Q: The target is a VOC domain-containing protein from Aquitalea.

Target sequence: MHYHNARLLEQVHVVVADLAASKRFYQAILHELGRTLSAEGADFFRADELLVTGGKPEQRSHVHLVFRAASAQLLTGFVAAGLAAGGRPAPSLVLGDDSKRCTLLDPDGNPVHAVVDATPASEDKPGLLEHKAPFTVCE

Starting minibinder sequence: SEEEYYRNMAIELYETALAIGRMIKKLLGEGVSEESKKEFEELMEKLKNADPTDYKETVELYESLAKLLGKVWVEVKEEKAAAAQ

Predicted starting complex, target first:
């Protein structure tokens, strides 16, 4: 059995106009996906591969971010928490019992998606590492 | 054309507003304030009677329902936290 040692991307650096606002937003949506920030400081925060820093408006990044959701049941919380924390709904927001995808706009207007992993975990699939990320239950 | 663009945007926002309404409905319960429940009923009645191709009207309903969804979610979280004590 071959282990892949790392994710394909080691780091993605996103520059935002208002770091505090983005931190509130990303912290809220990631919490609903069972994740927490992996690091933070006065001028940055990090969620695993994602590094976010503040910059001038003209330096801000234009990205689409896609996060995995463990189940469709998390999508309502992702959308609702993001909206409560300064996000906006995207024009193509899809919400339904059988929906596998939803989208928000972050405080900078970047599309941020949550998608349900439709593929079960498999030992035979290249590039998959079995690991247990911290899962925070807010109940 | 610009007119066609805004008409298509209005239809998309209308469908998004319906989806937000379904999310709010799933969250309704004992923890949601009577103010929020009343606002939901009023917005859904307006949405029911709206012209899906009217960009101004659909933007206003979409924004109001999105704001209400965030408010309702906070109310549900606060009720859940209180019940856990």

A: All structures and binding effects discussed here are computed, not measured.

Q: Is the binder's E12F mutant predicted to bind less or more avidly than the starting sequence?

A: Less avidly. E12, on binder helix 1, only grazes target P91 and S92. With phenylalanine there, the binder cannot be placed reliably, so the contacts leave the loss unexplained.

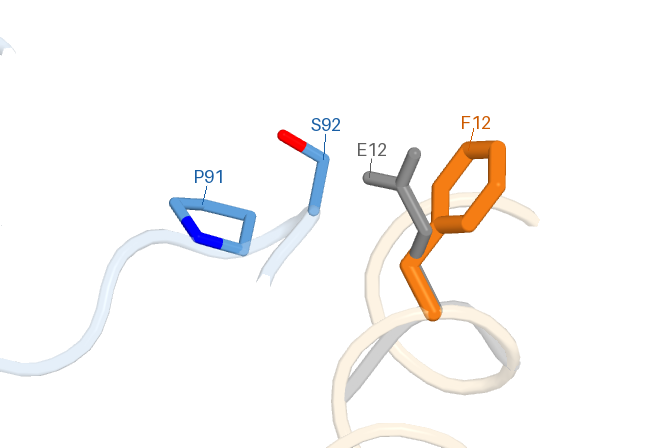
E12F is overlaid on the earlier pose near target P91 and S92, with the old side chain gray, the new one orange and target residues blue. The close-ups each come from a single predicted structure, whose polar contacts are dashed; the description keeps to bonds found in a majority of the models.

Q: Do E12W and M23P together reduce predicted binding?

A: Yes, they reduce it. Tryptophan rests against target P91, but where M23 reaches target T76, V79 and L95, proline keeps only L95. Proline may also distort helix 1, though neither mutation is isolated.

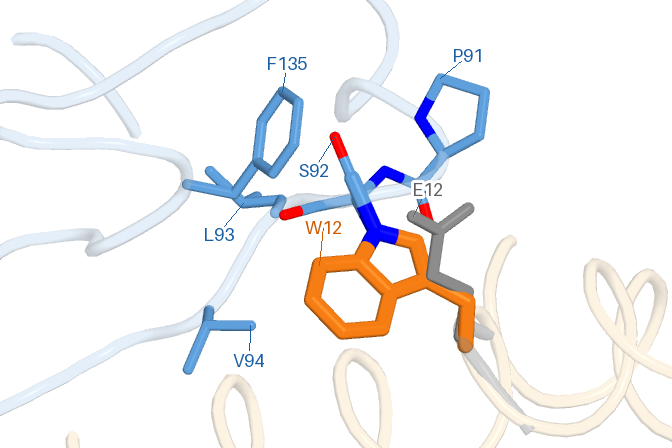
E12W is shown with target P91, S92, L93 and V94.

Q: What does W73Y do to modelled affinity?

A: It raises it. On binder helix 3, either ring lies against target E32, A80 and A81, but tyrosine adds a hydrogen bond to E32. Its hydroxyl suits that carboxylate, which probably explains the gain. This mutant becomes the parent sequence.

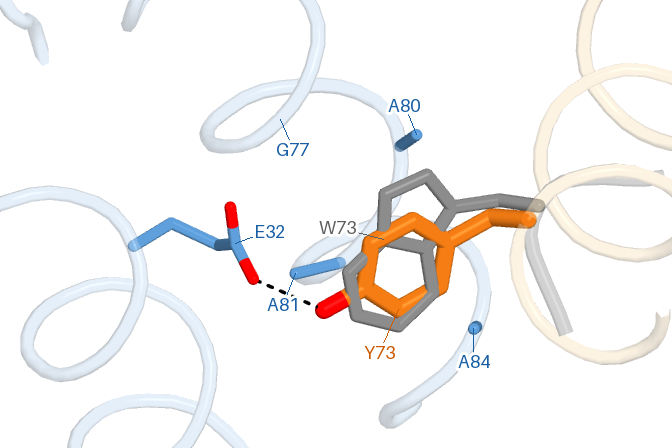
W73Y is shown with target E32, A80 and A81.

Q: With G70A and K80Q, would you expect a stronger or weaker binder?

A: Stronger, as modelled. On helix 3, G70 only skims target A80, L83 and A84, whereas alanine's methyl settles against L83 and A84. Neither K80 nor Q80 holds a steady contact, so alanine is the likelier contributor, though the pair is not separated. Binder A19 and M23 lose contact with target L95, yet both mutations join the parent sequence.

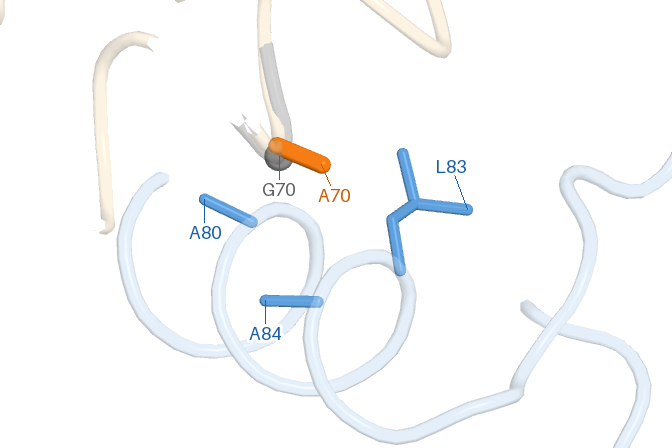
G70A is shown with target A80, L83 and A84.

Q: Assess whether A70R damages predicted binding.

A: It does, severely. Alanine's fit against target L83 and A84 gives way to a complex with no dependable arrangement. A long, charged arginine is probably too much for this close, nonpolar spot.

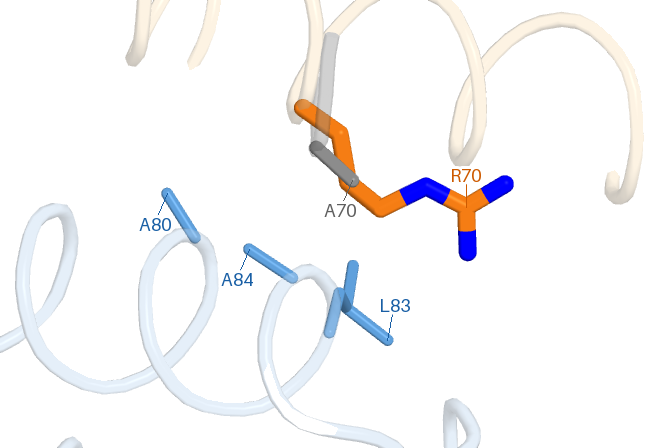
A70R is shown with target A80, L83 and A84.

Q: Should M23L be considered a downgrade from the parent sequence?

A: Yes, a large predicted downgrade. Methionine touches target T76 and V79, while leucine keeps only T76. Both are hydrophobic, so the longer, unbranched chain seems to matter.

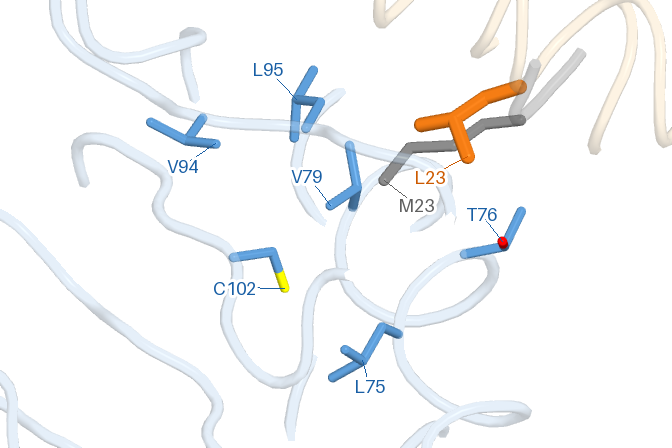
M23L is shown with target T76, V79 and L95.

Q: Is Y73M expected to bind less or more avidly than the parent sequence?

A: Far less avidly. It removes the ring lying against target E32, A80 and A81, along with the hydrogen bond to E32, and no trustworthy placement emerges. Hydrophobicity alone appears insufficient here.

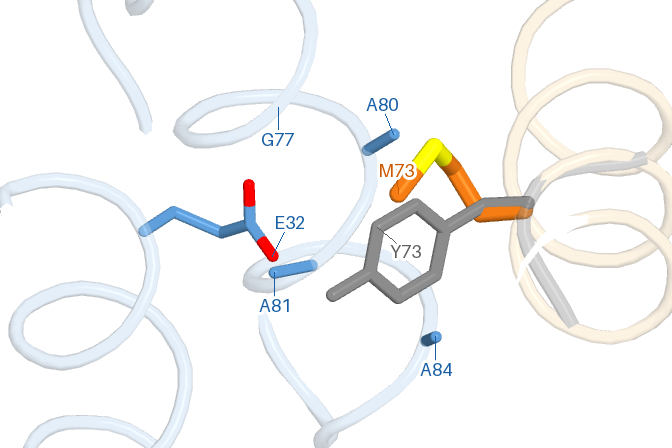
Y73M is overlaid on the earlier pose near target E32, A80 and A81.

Q: Does L27K reduce modelled binding?

A: Yes, sharply. L27, on helix 1, leans on target T76, and with lysine the binder's position becomes uncertain. A charge may be a poor substitute for that nonpolar contact.

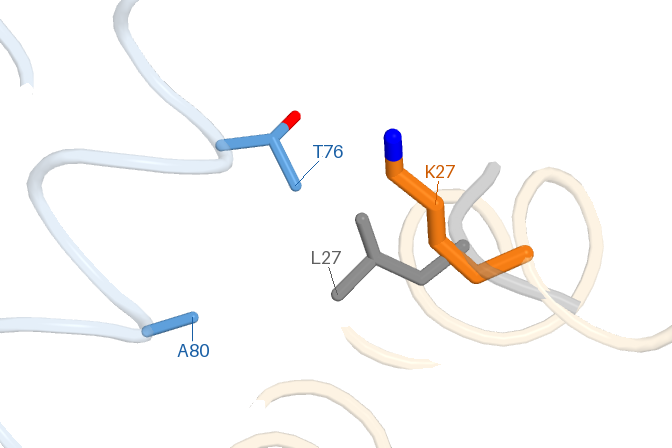
L27K is shown with target T76 and A80.

Q: What does T16L do to predicted affinity?

A: It lowers it greatly. T16, on helix 1, lightly brushes the target loop from A90 to L93. Leucine meets target V94 instead and the binder shifts, suggesting that the extra bulk does not fit the original arrangement.

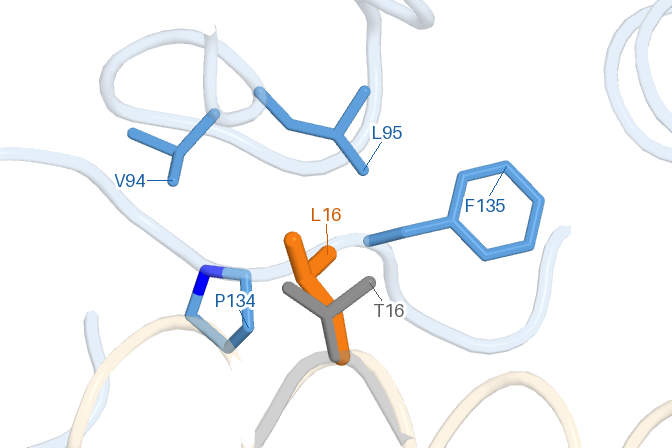
T16L is shown near target V94 and L95, with the old binder overlaid on the new pose.

Q: Would you call the Y62M mutant a stronger or weaker binder?

A: Stronger, by prediction. Y62, on helix 3, sits against target P89 and hydrogen-bonds to its backbone. Methionine keeps only the packing, so the contacts alone do not explain the gain; perhaps its flexible chain fits the proline ring better. Y62M enters the parent sequence.

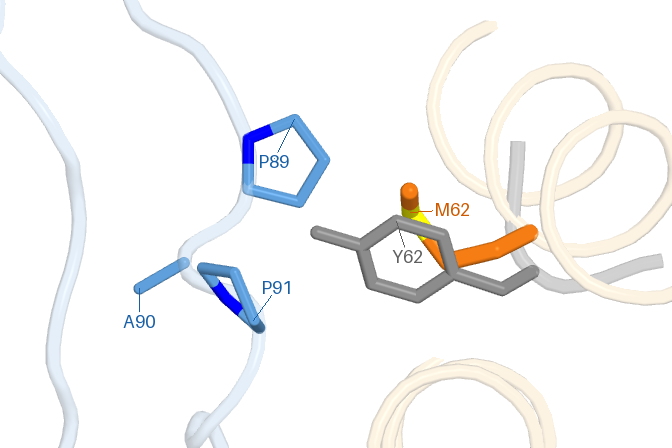
Y62M is shown with target P89, A90 and P91.

Q: Assess whether E12M with A66L damages computed binding.

A: It does; binding suffers badly. M12 gives up glutamate's faint touch on target P91 and S92. On helix 3, L66 meets target P89 as alanine does, but the binder moves, parting M62 from target P89 and L69 from target L83. Crowding by leucine is plausible, though the two effects cannot be separated.

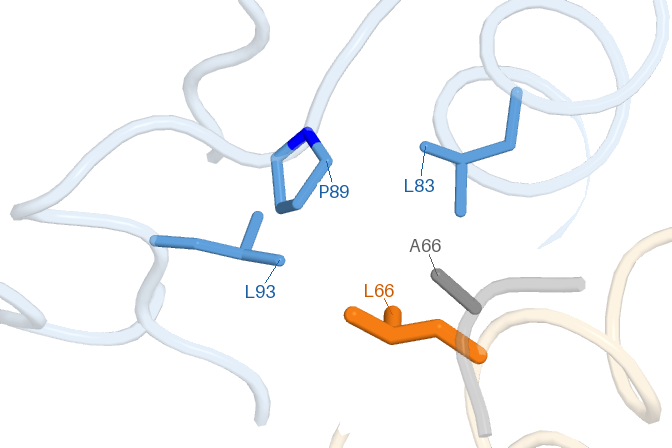
A66L is shown with target L83, P89 and L93.

Q: Is M23A with A70L a downgrade from the parent sequence?

A: Yes, a steep one in the predictions. M23 now reaches target T76, V79 and L95 in the parent sequence, and alanine retains only L95. Position 70 trades target L83 and A84 for A80 and A81.

The binder resettles: its T16 meets target P89, its E63 forms a salt bridge with target R88, and its L69 moves from target L83 to T76. Binder L27 and A66 lose target T76 and P89, respectively. Shrinking one side chain and enlarging another could both upset the fit.

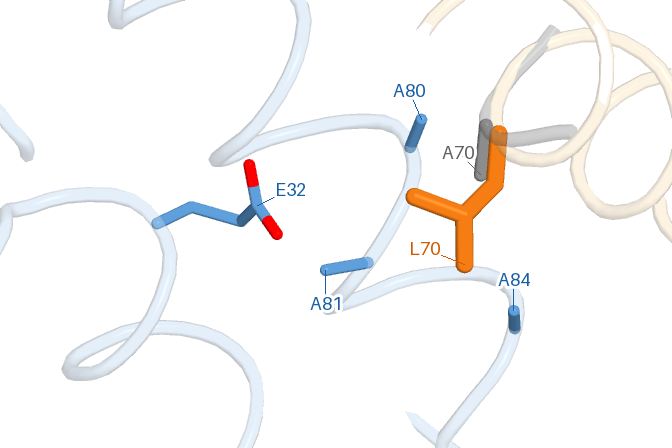
A70L is shown near target A80, A81 and A84, with the old binder overlaid on the new pose.

Q: Is M23N predicted to bind less or more avidly?

A: Much less avidly. Asparagine touches target T76 and hydrogen-bonds to it, but loses V79 and L95. The polar bond apparently cannot replace methionine's hydrophobic reach.

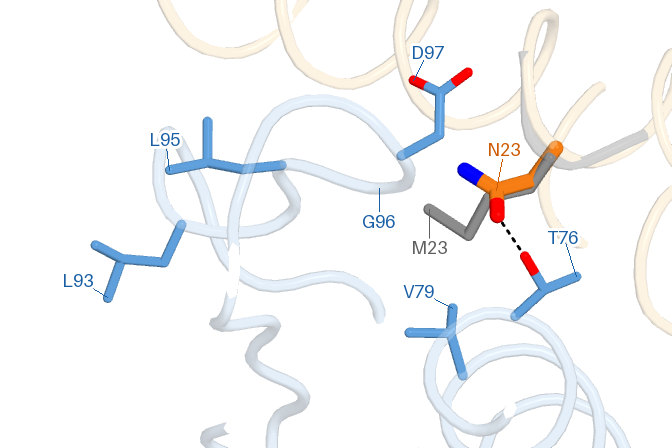
M23N is shown with target T76, V79 and L95.

Q: Does E12L reduce binding?

A: No, predicted binding holds. Glutamate grazes target P91 and S92, and leucine grazes just P91, so the charge seems dispensable. The parent sequence keeps E12.

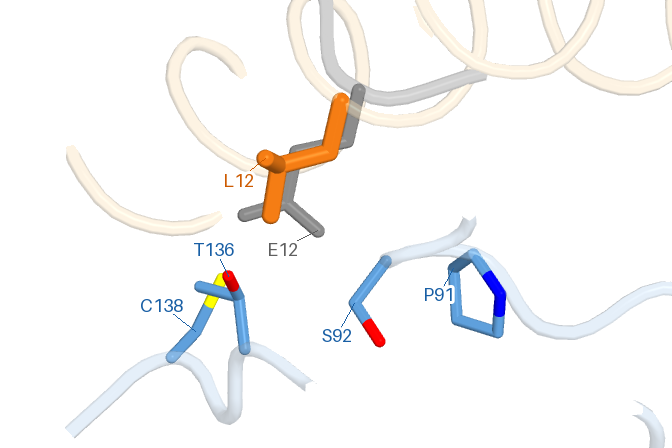
E12L is shown with target P91 and S92.

Q: What does R22P do to computed affinity?

A: Nothing meaningful. R22, on helix 1, hydrogen-bonds to the backbone of target L95, while proline makes no lasting contact. The bond seems to add little, and even proline's tendency to bend helices carries no evident cost. R22 stays.

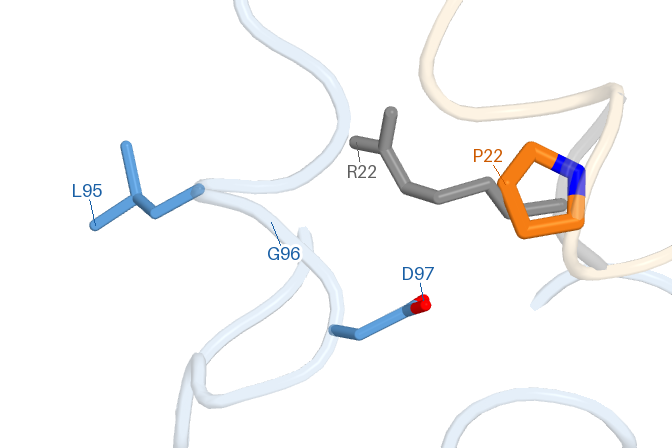
R22P is shown with target L95, G96 and D97.

Q: Would E12D make a stronger or weaker binder?

A: Neither; the prediction is comparable. The shorter aspartate keeps the charge and the same glancing contact with target P91 and S92. The parent sequence is unchanged.

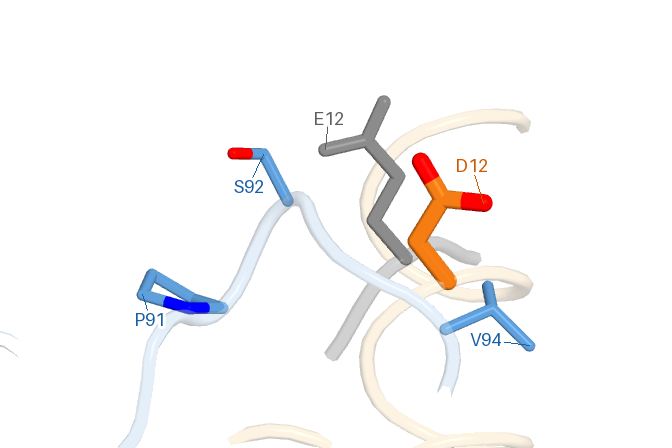
E12D is shown with target P91, S92 and V94.

Q: Assess whether R22I damages binding.

A: It doesn't; modelled binding is stable. Isoleucine's side chain cannot hydrogen-bond to the backbone of target L95 and finds no other steady partner, again suggesting that the bond is expendable. It is not carried forward.

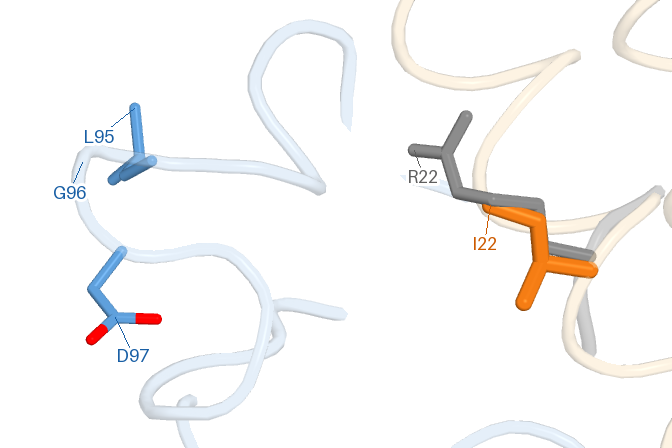
R22I is shown with target L95, G96 and D97.

Q: Should R22S count as a downgrade?

A: No, it is predicted to be a lateral move. Small, polar serine also drops the bond to target L95 without replacing it, so side-chain character seems to matter little here. The parent sequence stands.

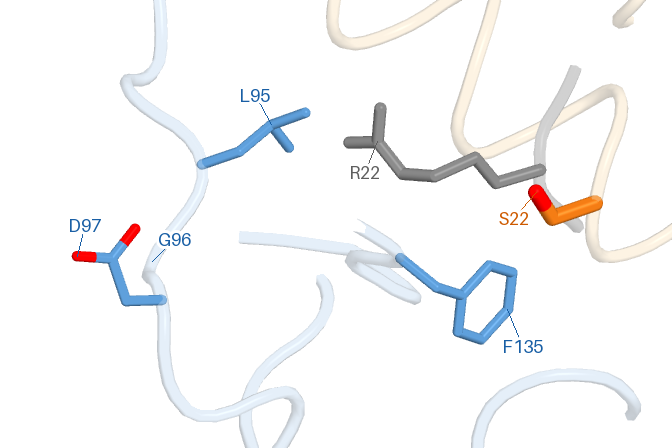
R22S is shown with target L95, G96 and D97.

Q: Which design is best overall?

A: The one carrying Y62M, G70A, W73Y and K80Q. It is predicted to bind far better than the start, with a confidently modelled interface.

Final sequence: SEEEYYRNMAIELYETALAIGRMIKKLLGEGVSEESKKEFEELMEKLKNADPTDYKETVELMESLAKLLAKVYVEVKEEQAAAAQ

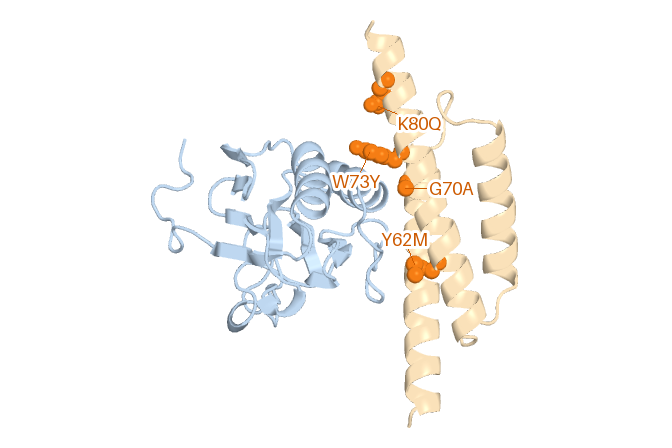
The final complex shows the target in pale blue and the binder in pale orange, with side chains that differ from the start as orange spheres.

Q: What does this target want from a binder?

A: The predictions favor a closely fitted, mostly nonpolar face on two helices. On binder helix 1, they favor methionine at 23 to span target T76, V79 and L95, leucine at 27 against target T76, and compact threonine at 16, which in the final design touches target L93 and hydrogen-bonds to its backbone. Binder M9 and A19 add packing along that loop.

On helix 3, they favor methionine at 62 and probably alanine at 66 against target P89, alanine at 70 against target L83 and A84, and tyrosine at 73 to cover target A80 and A81 and bond to E32. Binder L69 adds packing and K77 a salt bridge to target E32, though neither is varied.

Binder positions 12 and 22 are more forgiving, although phenylalanine at 12 is disfavored. The predictions argue against extra bulk at 16, 70 and possibly 66, shorter or branched replacements at 23, lysine at 27, and losing the ring at 73.